Target, a DUF982 domain-containing protein from the Rhizobium/Agrobacterium group (possibly one domain of it): MESGTNGSNFNLIGWRSSNVTSSIKRVFRPLRFDREGNGCIFIGSVEDAIEFVADSWPVRAGEAYENALQACIDGINDRISPNAVRQILYSSATAAGLHVSE

Starting nanobody: QVQLQESGGGLVQTGGSLRLSCKASGRTFDLDLRAWSRQAPGKQREFVASIVTHIGITYYSGSVKGRFTVSRDNAKETVYLQMNDLKPEDSAVYYCAAFNILALVRRDDSDIYWGRGTQVTVSS

Predicted complex (target, then binder):
Amino acid sequence: MESGTNGSNFNLIGWRSSNVTSSIKRVFRPLRFDREGNGCIFIGSVEDAIEFVADSWPVRAGEAYENALQACIDGINDRISPNAVRQILYSSATAAGLHVSE
Amino acid sequence: QVQLQESGGGLVQTGGSLRLSCKASGRTFDLDLRAWSRQAPGKQREFVASIVTHIGITYYSGSVKGRFTVSRDNAKETVYLQMNDLKPEDSAVYYCAAFNILALVRRDDSDIYWGRGTQVTVSS
Repeated sequence: MESGTNGSNFNLIGWRSSNVTSSIKRVFRPLRFDREGNGCIFIGSVEDAIEFVADSWPVRAGEAYENALQACIDGINDRISPNAVRQILYSSATAAGLHVSE
Repeated sequence: QVQLQESGGGLVQTGGSLRLSCKASGRTFDLDLRAWSRQAPGKQREFVASIVTHIGITYYSGSVKGRFTVSRDNAKETVYLQMNDLKPEDSAVYYCAAFNILALVRRDDSDIYWGRGTQVTVSS
């Protein structure tokens, strides 16, 4: 029997149900992040940016991290546009010393 | 392993105020988001308010916006829900949750931690 903590229901934590937006990402013109060693990663949506900030940001503290995180949260909640998220992510990543290009 | 403890519930008259607390303990360093939800008898649990504890931005359900305020004290690992102008329809068990930002993009709630709840009863 399902618990009151429905496992797929973002409504319980202040995010709209992904049923409306589950197949459509908040896309923007990709940013390229160069990885140490070889290869690169492209971030072209607010959803991908959230995963990148959560998993790949060098230091989870400080103004650059906080600005990137706030932009991601504001973007996923549709308070700012995907392009605005992109711009803030670019400037924050540069400030954090990441190798990012347009 | 994360534990959440709600407190501050009770009986209050219509128009009154209560302040709920939710203290987190354990391995909380990744859990930057907190939320309040509530469940009245015979109803499904519903979202009330949330906060990103690192940067202080907040979100509210329409039914509580303007009456309830969520806030944080990061030094105490505690978030608060200030409930003003309470109405009988606000009567419920209130639950807090803690979760990682990735819960916003995942369809799996396995990384969402919930407290046991605290009862709020608003009399007419």

The site combined a helical surface, spanning target Glu47 to Asp55 and Tyr65 to Ile76, with loops carrying target Phe10, Leu12, Ile13, Trp15 and Arg60. Numbering is sequential along each chain, with no antibody scheme, and residues belong to the binder unless marked as the target's.

At the start, Asp30 in CDR1 formed a salt bridge with target Arg60, and CDR2 lay along target Tyr65, Glu66, Gln70 and Ile73. CDR3 reached from target Ile13 and Trp15 to the helix bearing target Ile50 and Glu51, while framework residues gathered around target Leu12. All structures and outcomes here came from computation, not from experiment. Each round edited the best design so far, called the parent.

## Round 1: positions 103 and 106

Ala103→Trp/Arg106→Trp left predicted binding about the same, and the parent was kept. In CDR3, Ala103 had only grazed target Phe10, and Arg106 had no consistent partner. The tryptophans met target Leu12 and Glu51, respectively, and the binder shifted, bringing Leu104 to target Ile76. However, Ile101 lost target Ile50 and Trp114 lost target Leu12, so gains and losses may have cancelled.

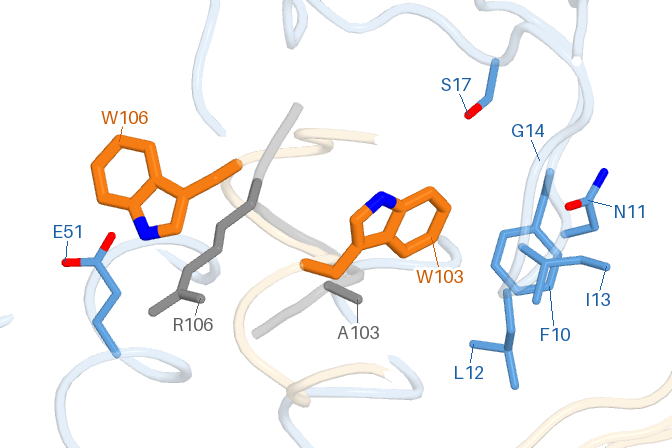
Ala103→Trp/Arg106→Trp near target Phe10, Leu12 and Glu51, with old side chains gray, new ones orange and target residues blue. Only one of the repeated predictions is pictured each time, with dashes for its possible hydrogen bonds; only those that persist from model to model count as bonds in the text.

## Round 2: positions 104 and 107

With Leu104→Pro/Arg107→Ser, predicted binding was far weaker. Leu104 had rested against target Trp15, while Arg107 skimmed target Asn19 and Ser22. The variant could not be placed reliably and was dropped. Proline restricts the backbone and may have distorted CDR3, though its effect was not separated from the serine's.

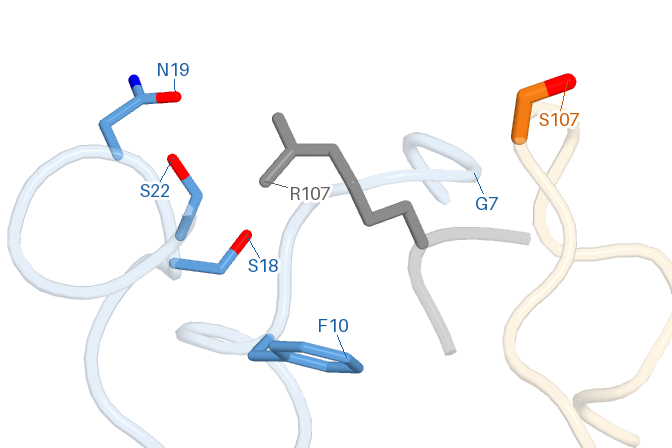
Arg107→Ser, overlaid on the parent's pose, near target Phe10, Asn19 and Ser22.

## Round 3: positions 102 and 104

Leu102→Met/Leu104→Ala was disfavored by the calculation. Met102 retained target Glu51 but exchanged target Ala54 for Asp55. Ala104 touched target Phe10 instead of Trp15, and Val105 lost target Glu47. A methyl group was plausibly too short to replace leucine against the tryptophan ring, although either edit could have contributed.

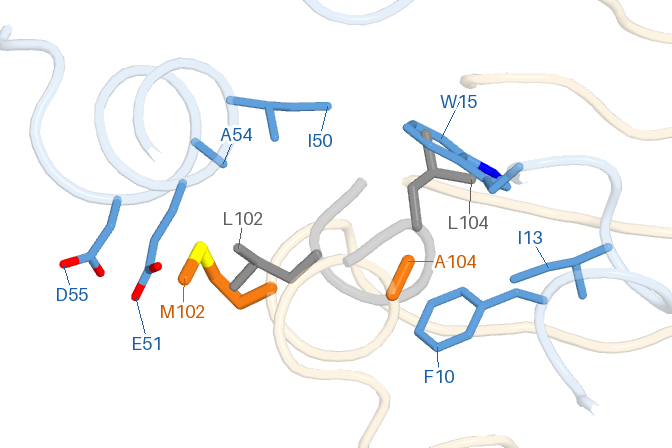
Leu102→Met/Leu104→Ala with target Phe10, Trp15, Glu51, Ala54 and Asp55.

## Round 4: positions 30 and 104

Asp30→Asn/Leu104→Asp gave much lower predicted affinity. One edit removed the charge that paired with target Arg60, and the other put a carboxylate where leucine had met target Trp15. Burying a charge against an aromatic surface is usually costly, but no dependable complex emerged to confirm that explanation.

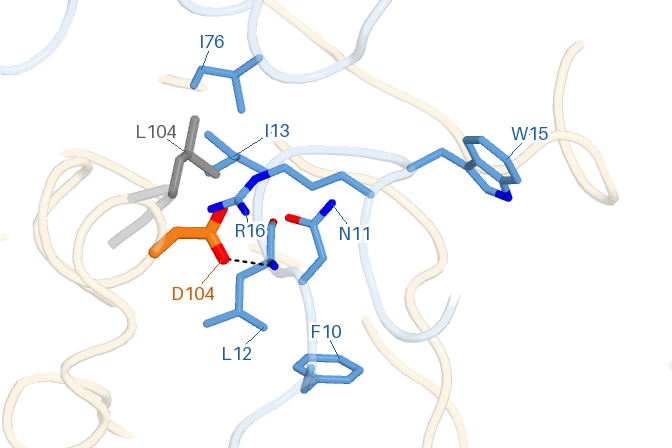
Leu104→Asp with target Phe10, Ile13, Trp15 and Ile76.

## Round 5: positions 35 and 104

The Ala35→Tyr/Leu104→Pro variant was predicted to bind far more weakly. Ala35 had sat against target Ile13, where tyrosine might not fit, and the leucine contacting target Trp15 was again gone. The binder's placement was uncertain, as in round 2, which cast suspicion on the shared proline without isolating it.

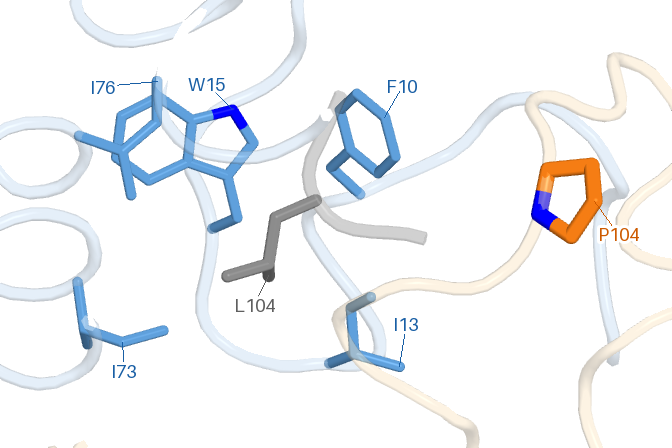
Leu104→Pro, superimposed on the parent's pose, beside target Ile13, Trp15 and Ile76.

## Round 6: positions 99 and 104

For Phe99→Leu/Leu104→Arg, predicted affinity was lower. Arg104 kept target Trp15, added target Phe10 and hydrogen-bonded to the backbone of target Arg16, while Arg106 reached target Glu51. Yet Leu99 lacked the phenylalanine's contact with target Ile13, and Ile101 left target Ile50. The lost hydrophobic packing may have outweighed the additions.

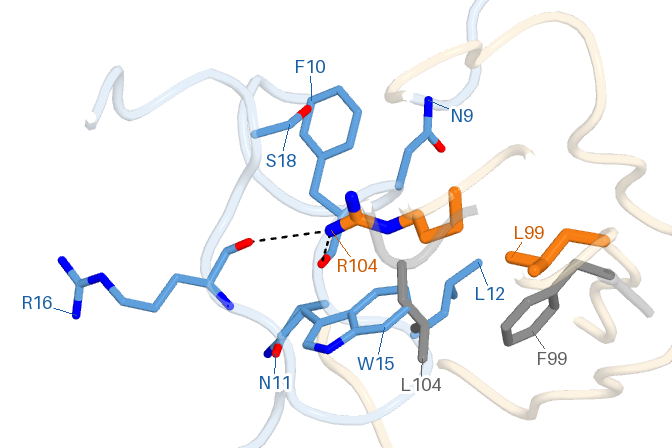
Phe99→Leu/Leu104→Arg near target Phe10, Leu12, Trp15 and Arg16.

## Round 7: positions 30 and 102

Asp30→Gly/Leu102→Gln made little difference to predicted affinity, so the starting design remained the parent. Gly30 gave up the salt bridge to target Arg60. Gln102 stayed against target Ala54 and hydrogen-bonded to target Glu51 and Asp55, which leucine's side chain could not do. Asp32 also gained a hydrogen bond to target Tyr65, and Ile101 met target Ala54. These gains perhaps offset the missing bridge.

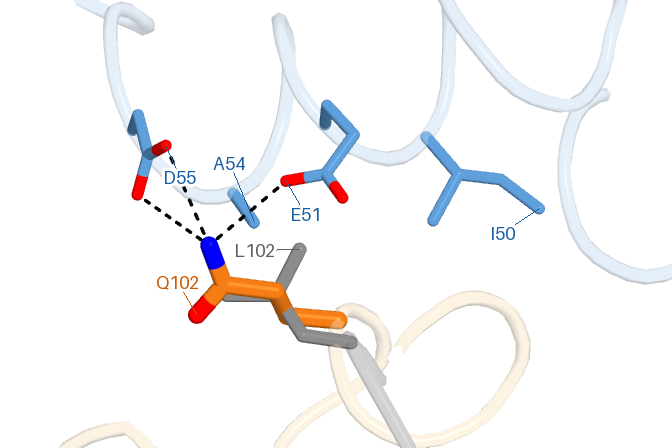
Leu102→Gln beside target Ile50, Glu51, Ala54 and Asp55.

## Round 8: positions 101 and 104

Ile101→Val/Leu104→Asp was heavily disfavored by the calculation. The original side chains had contacted target Ile50 and Trp15, respectively, but the variant had no trustworthy arrangement to inspect. Together with round 4, this suggested that aspartate suited the hydrophobic surroundings of position 104 poorly.

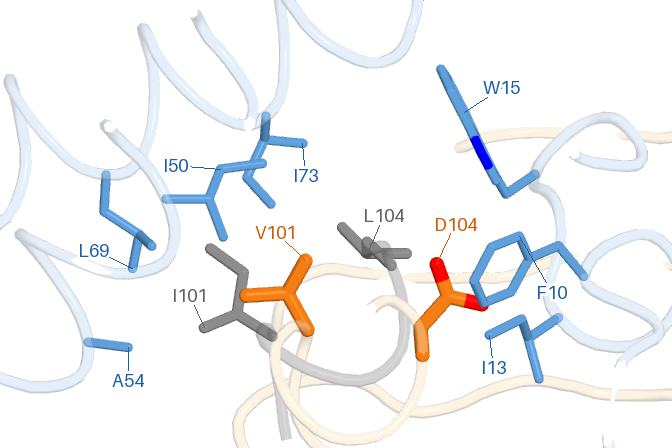
Ile101→Val/Leu104→Asp, laid over the parent's pose, with target Trp15, Ile50, Leu69 and Ile73.

## Round 9: positions 33 and 57

With Leu33→Phe/Ile57→Thr, predicted binding was stronger, and the variant became the parent. Leu33 had made no lasting contact, whereas Phe33 spanned target Ile13 and Ile73, linking loop and helix. Thr57 preserved isoleucine's contact with target Gln70 and added a hydrogen bond to it.

As the binder moved, Asp32 hydrogen-bonded to target Tyr65 and touched target Leu69, and Leu104 reached target Ile76. Both a ring among hydrophobic residues and a hydroxyl beside an amide made chemical sense, so neither could take sole credit.

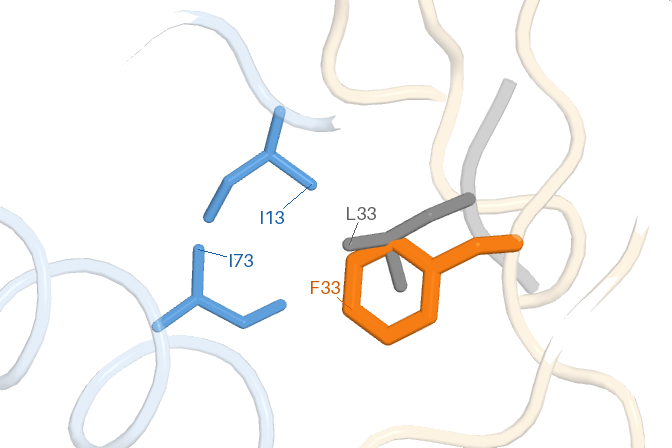
Leu33→Phe with target Ile13 and Ile73.

## Round 10: positions 100 and 109

Asn100→Ser/Asp109→Glu raised predicted affinity, and both edits were carried forward. Their own contacts explained little. Asn100 had brushed target Ala54 and Arg60, and Ser100 had no regular partner; Glu109 just reached target Asn9 and Phe10, where aspartate had made no stable contact. Arg106, however, gained a salt bridge with target Glu51, suggesting an indirect effect through the shape of CDR3.

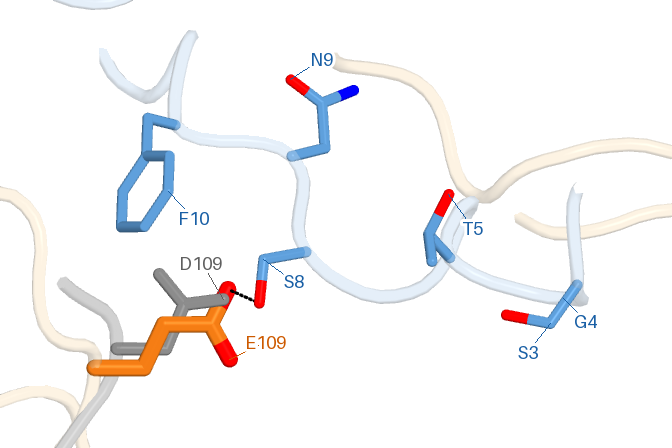
Asp109→Glu near target Ser8, Asn9 and Phe10.

## Round 11: positions 33 and 109

Phe33→Tyr/Glu109→Asp was predicted to bind much more weakly. Tyr33 held target Ile73 but lost target Ile13, and position 109 stayed marginal, near target Asn9. His54 left target Ala61 and Tyr65, although Phe29 gained target Arg60 and Tyr59 gained target Arg79. The added hydroxyl may have been unwelcome between isoleucines, but the variant also undid part of round 10.

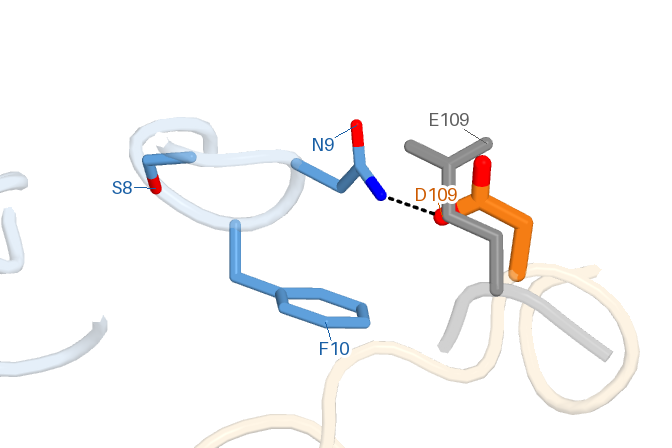
Glu109→Asp beside target Ser8, Asn9 and Phe10.

## Round 12: positions 104 and 109

After Leu104→Phe/Glu109→Ser, predicted binding was essentially unchanged, and neither edit was retained. In this parent, Leu104 contacted target Ile13 and Ile76; in a shifted pose, Phe104 kept both and added target Trp15. Val105 gained target Glu51, while Ser109 lost the faint contacts with target Asn9 and Phe10. Position 104 thus appeared to tolerate another large hydrophobic residue.

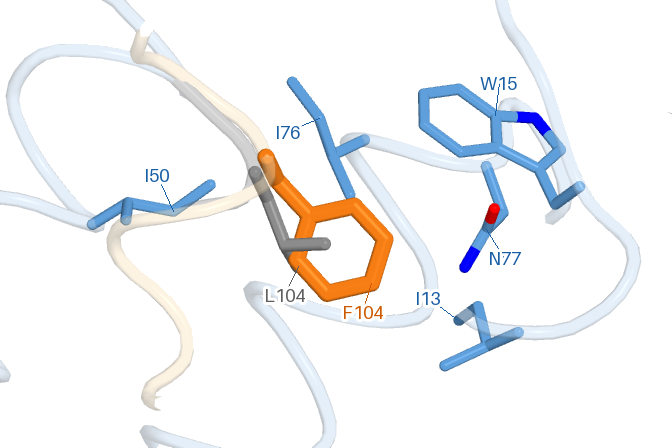
Leu104→Phe among target Ile13, Trp15, Ile50 and Ile76.

## Round 13: positions 50 and 101

Ser50→Gly/Ile101→Val weakened predicted binding. Gly50 lost serine's slight touch on target Leu12 and Ile13, while Val101 retained target Ile50, Ala54 and Leu69. The binder moved, and His54 lost target Ala61. These contacts offered no clear cause, though valine may have filled the space less well, or glycine may have loosened CDR2.

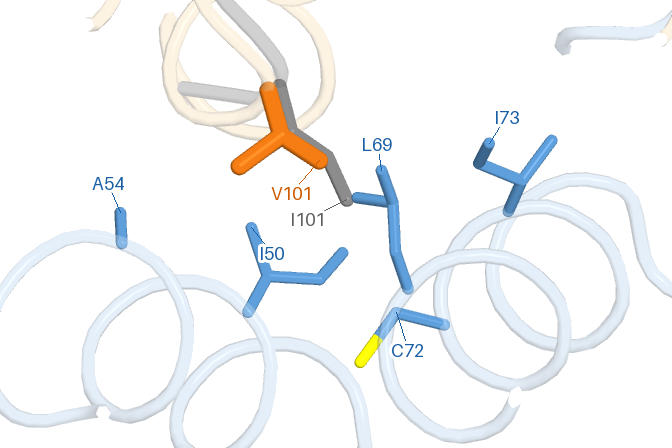
Ile101→Val with target Ile50, Ala54, Leu69 and Ile73.

## Round 14: positions 35 and 52

Predicted affinity for Ala35→Arg/Val52→Asn was far lower. Position 35 traded a glancing contact with target Leu12 for one with target Trp15, and Asn52 stayed against target Ile73. In the altered pose, Tyr59 gained target Arg79, but Asp32, Phe47 and His54 lost target Leu69, Asn11 and Ala61, respectively. A bulky charge and a polar amide were probably poor matches for this nonpolar area.

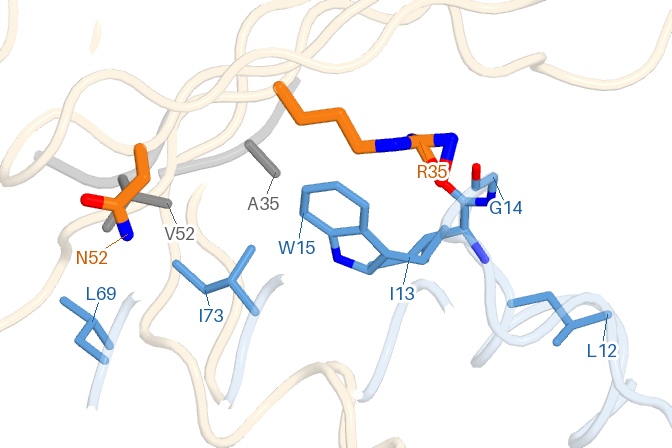
Ala35→Arg/Val52→Asn near target Leu12, Trp15, Leu69 and Ile73.

## Round 15: positions 32 and 103

Asp32→His/Ala103→Leu was predicted to bind more tightly and replaced the round 10 parent. Like aspartate, His32 hydrogen-bonded to target Tyr65 and lay against target Leu69. Ala103 had grazed target Leu12, while Leu103 had no persistent partner. The benefit may have come from the accompanying shift: His54 lost target Ala61, but Ile101 gained target Ile73 and Arg106 added a salt bridge with target Asp55.

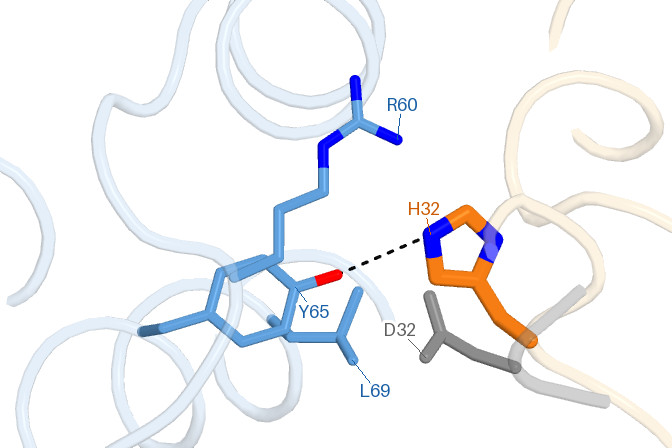
Asp32→His beside target Arg60, Tyr65 and Leu69.

## Round 16: positions 59 and 109

Tyr59→Leu/Glu109→Thr was disfavored by the calculation. Tyr59 had covered target Leu12 and Ile13 and hydrogen-bonded to target Gln70, whereas Leu59 met only target Gly14. Glu109 had skimmed target Arg16 and Ser17; Thr109 contacted target Phe10 and hydrogen-bonded to target Asn9. The binder resettled, bringing Phe33 to target Trp15, and Ser37 and Arg45 to target Leu12. These gains may not have made up for tyrosine's ring and hydroxyl.

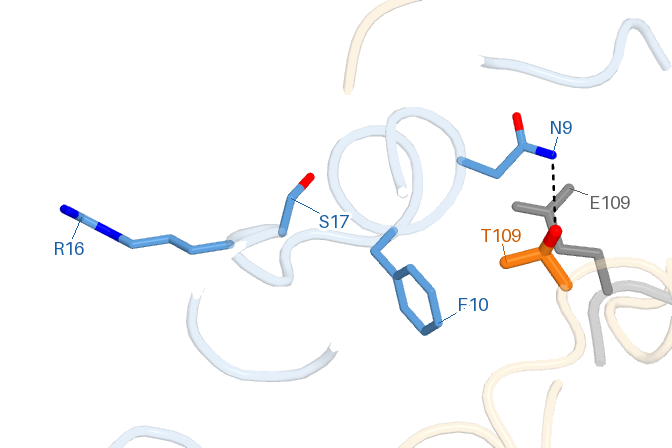
Glu109→Thr with target Asn9, Phe10, Arg16 and Ser17.

## The resulting design

The best design came from round 15 and carried Asp32→His/Leu33→Phe/Ile57→Thr/Asn100→Ser/Ala103→Leu/Asp109→Glu. Its predicted binding was far stronger than the starting nanobody's, and its interface was modelled with confidence.

Final nanobody: QVQLQESGGGLVQTGGSLRLSCKASGRTFDLHFRAWSRQAPGKQREFVASIVTHIGTTYYSGSVKGRFTVSRDNAKETVYLQMNDLKPEDSAVYYCAAFSILLLVRRDESDIYWGRGTQVTVSS

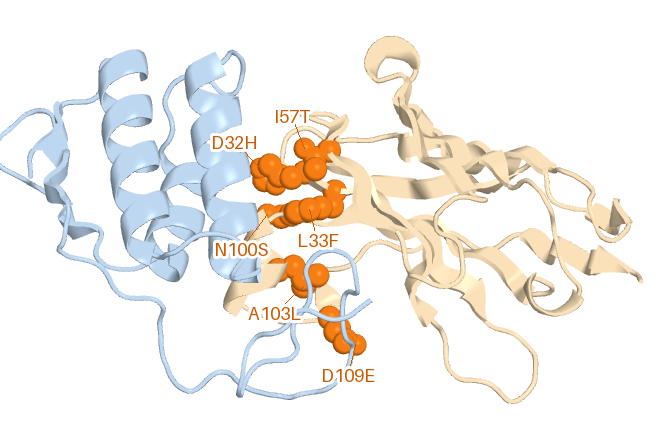
The whole final complex, with the target pale blue, the binder pale orange and side chains that differ from the start as orange spheres.

## What this target wants

The predictions favored a hydrophobic centre joining the target's loop to its helices. Phe33 contacted target Leu12 and Ile73, Phe47 met target Ile13 and Gly14, Val52 met target Ile73, and Ile101 lay against target Ile50, Leu69 and Ile73. Position 104, beside target Phe10, Trp15 and Ile76, suited leucine and appeared to accept phenylalanine.

Around this centre, the favored design supplied polar partners: His32 for target Tyr65, Thr57 and Tyr59 for target Gln70, and positively charged Arg106 for target Glu51 and Asp55. Asp30 paired with target Arg60, although one variant lost that bridge at no evident cost.

The calculation disfavored variants with proline, aspartate, alanine or arginine at 104, bulky residues at 35, added polarity at 33 or 52, or smaller side chains at 59, 99 or 101. Because the edits came in pairs, each of these preferences remains an inference from predicted binding.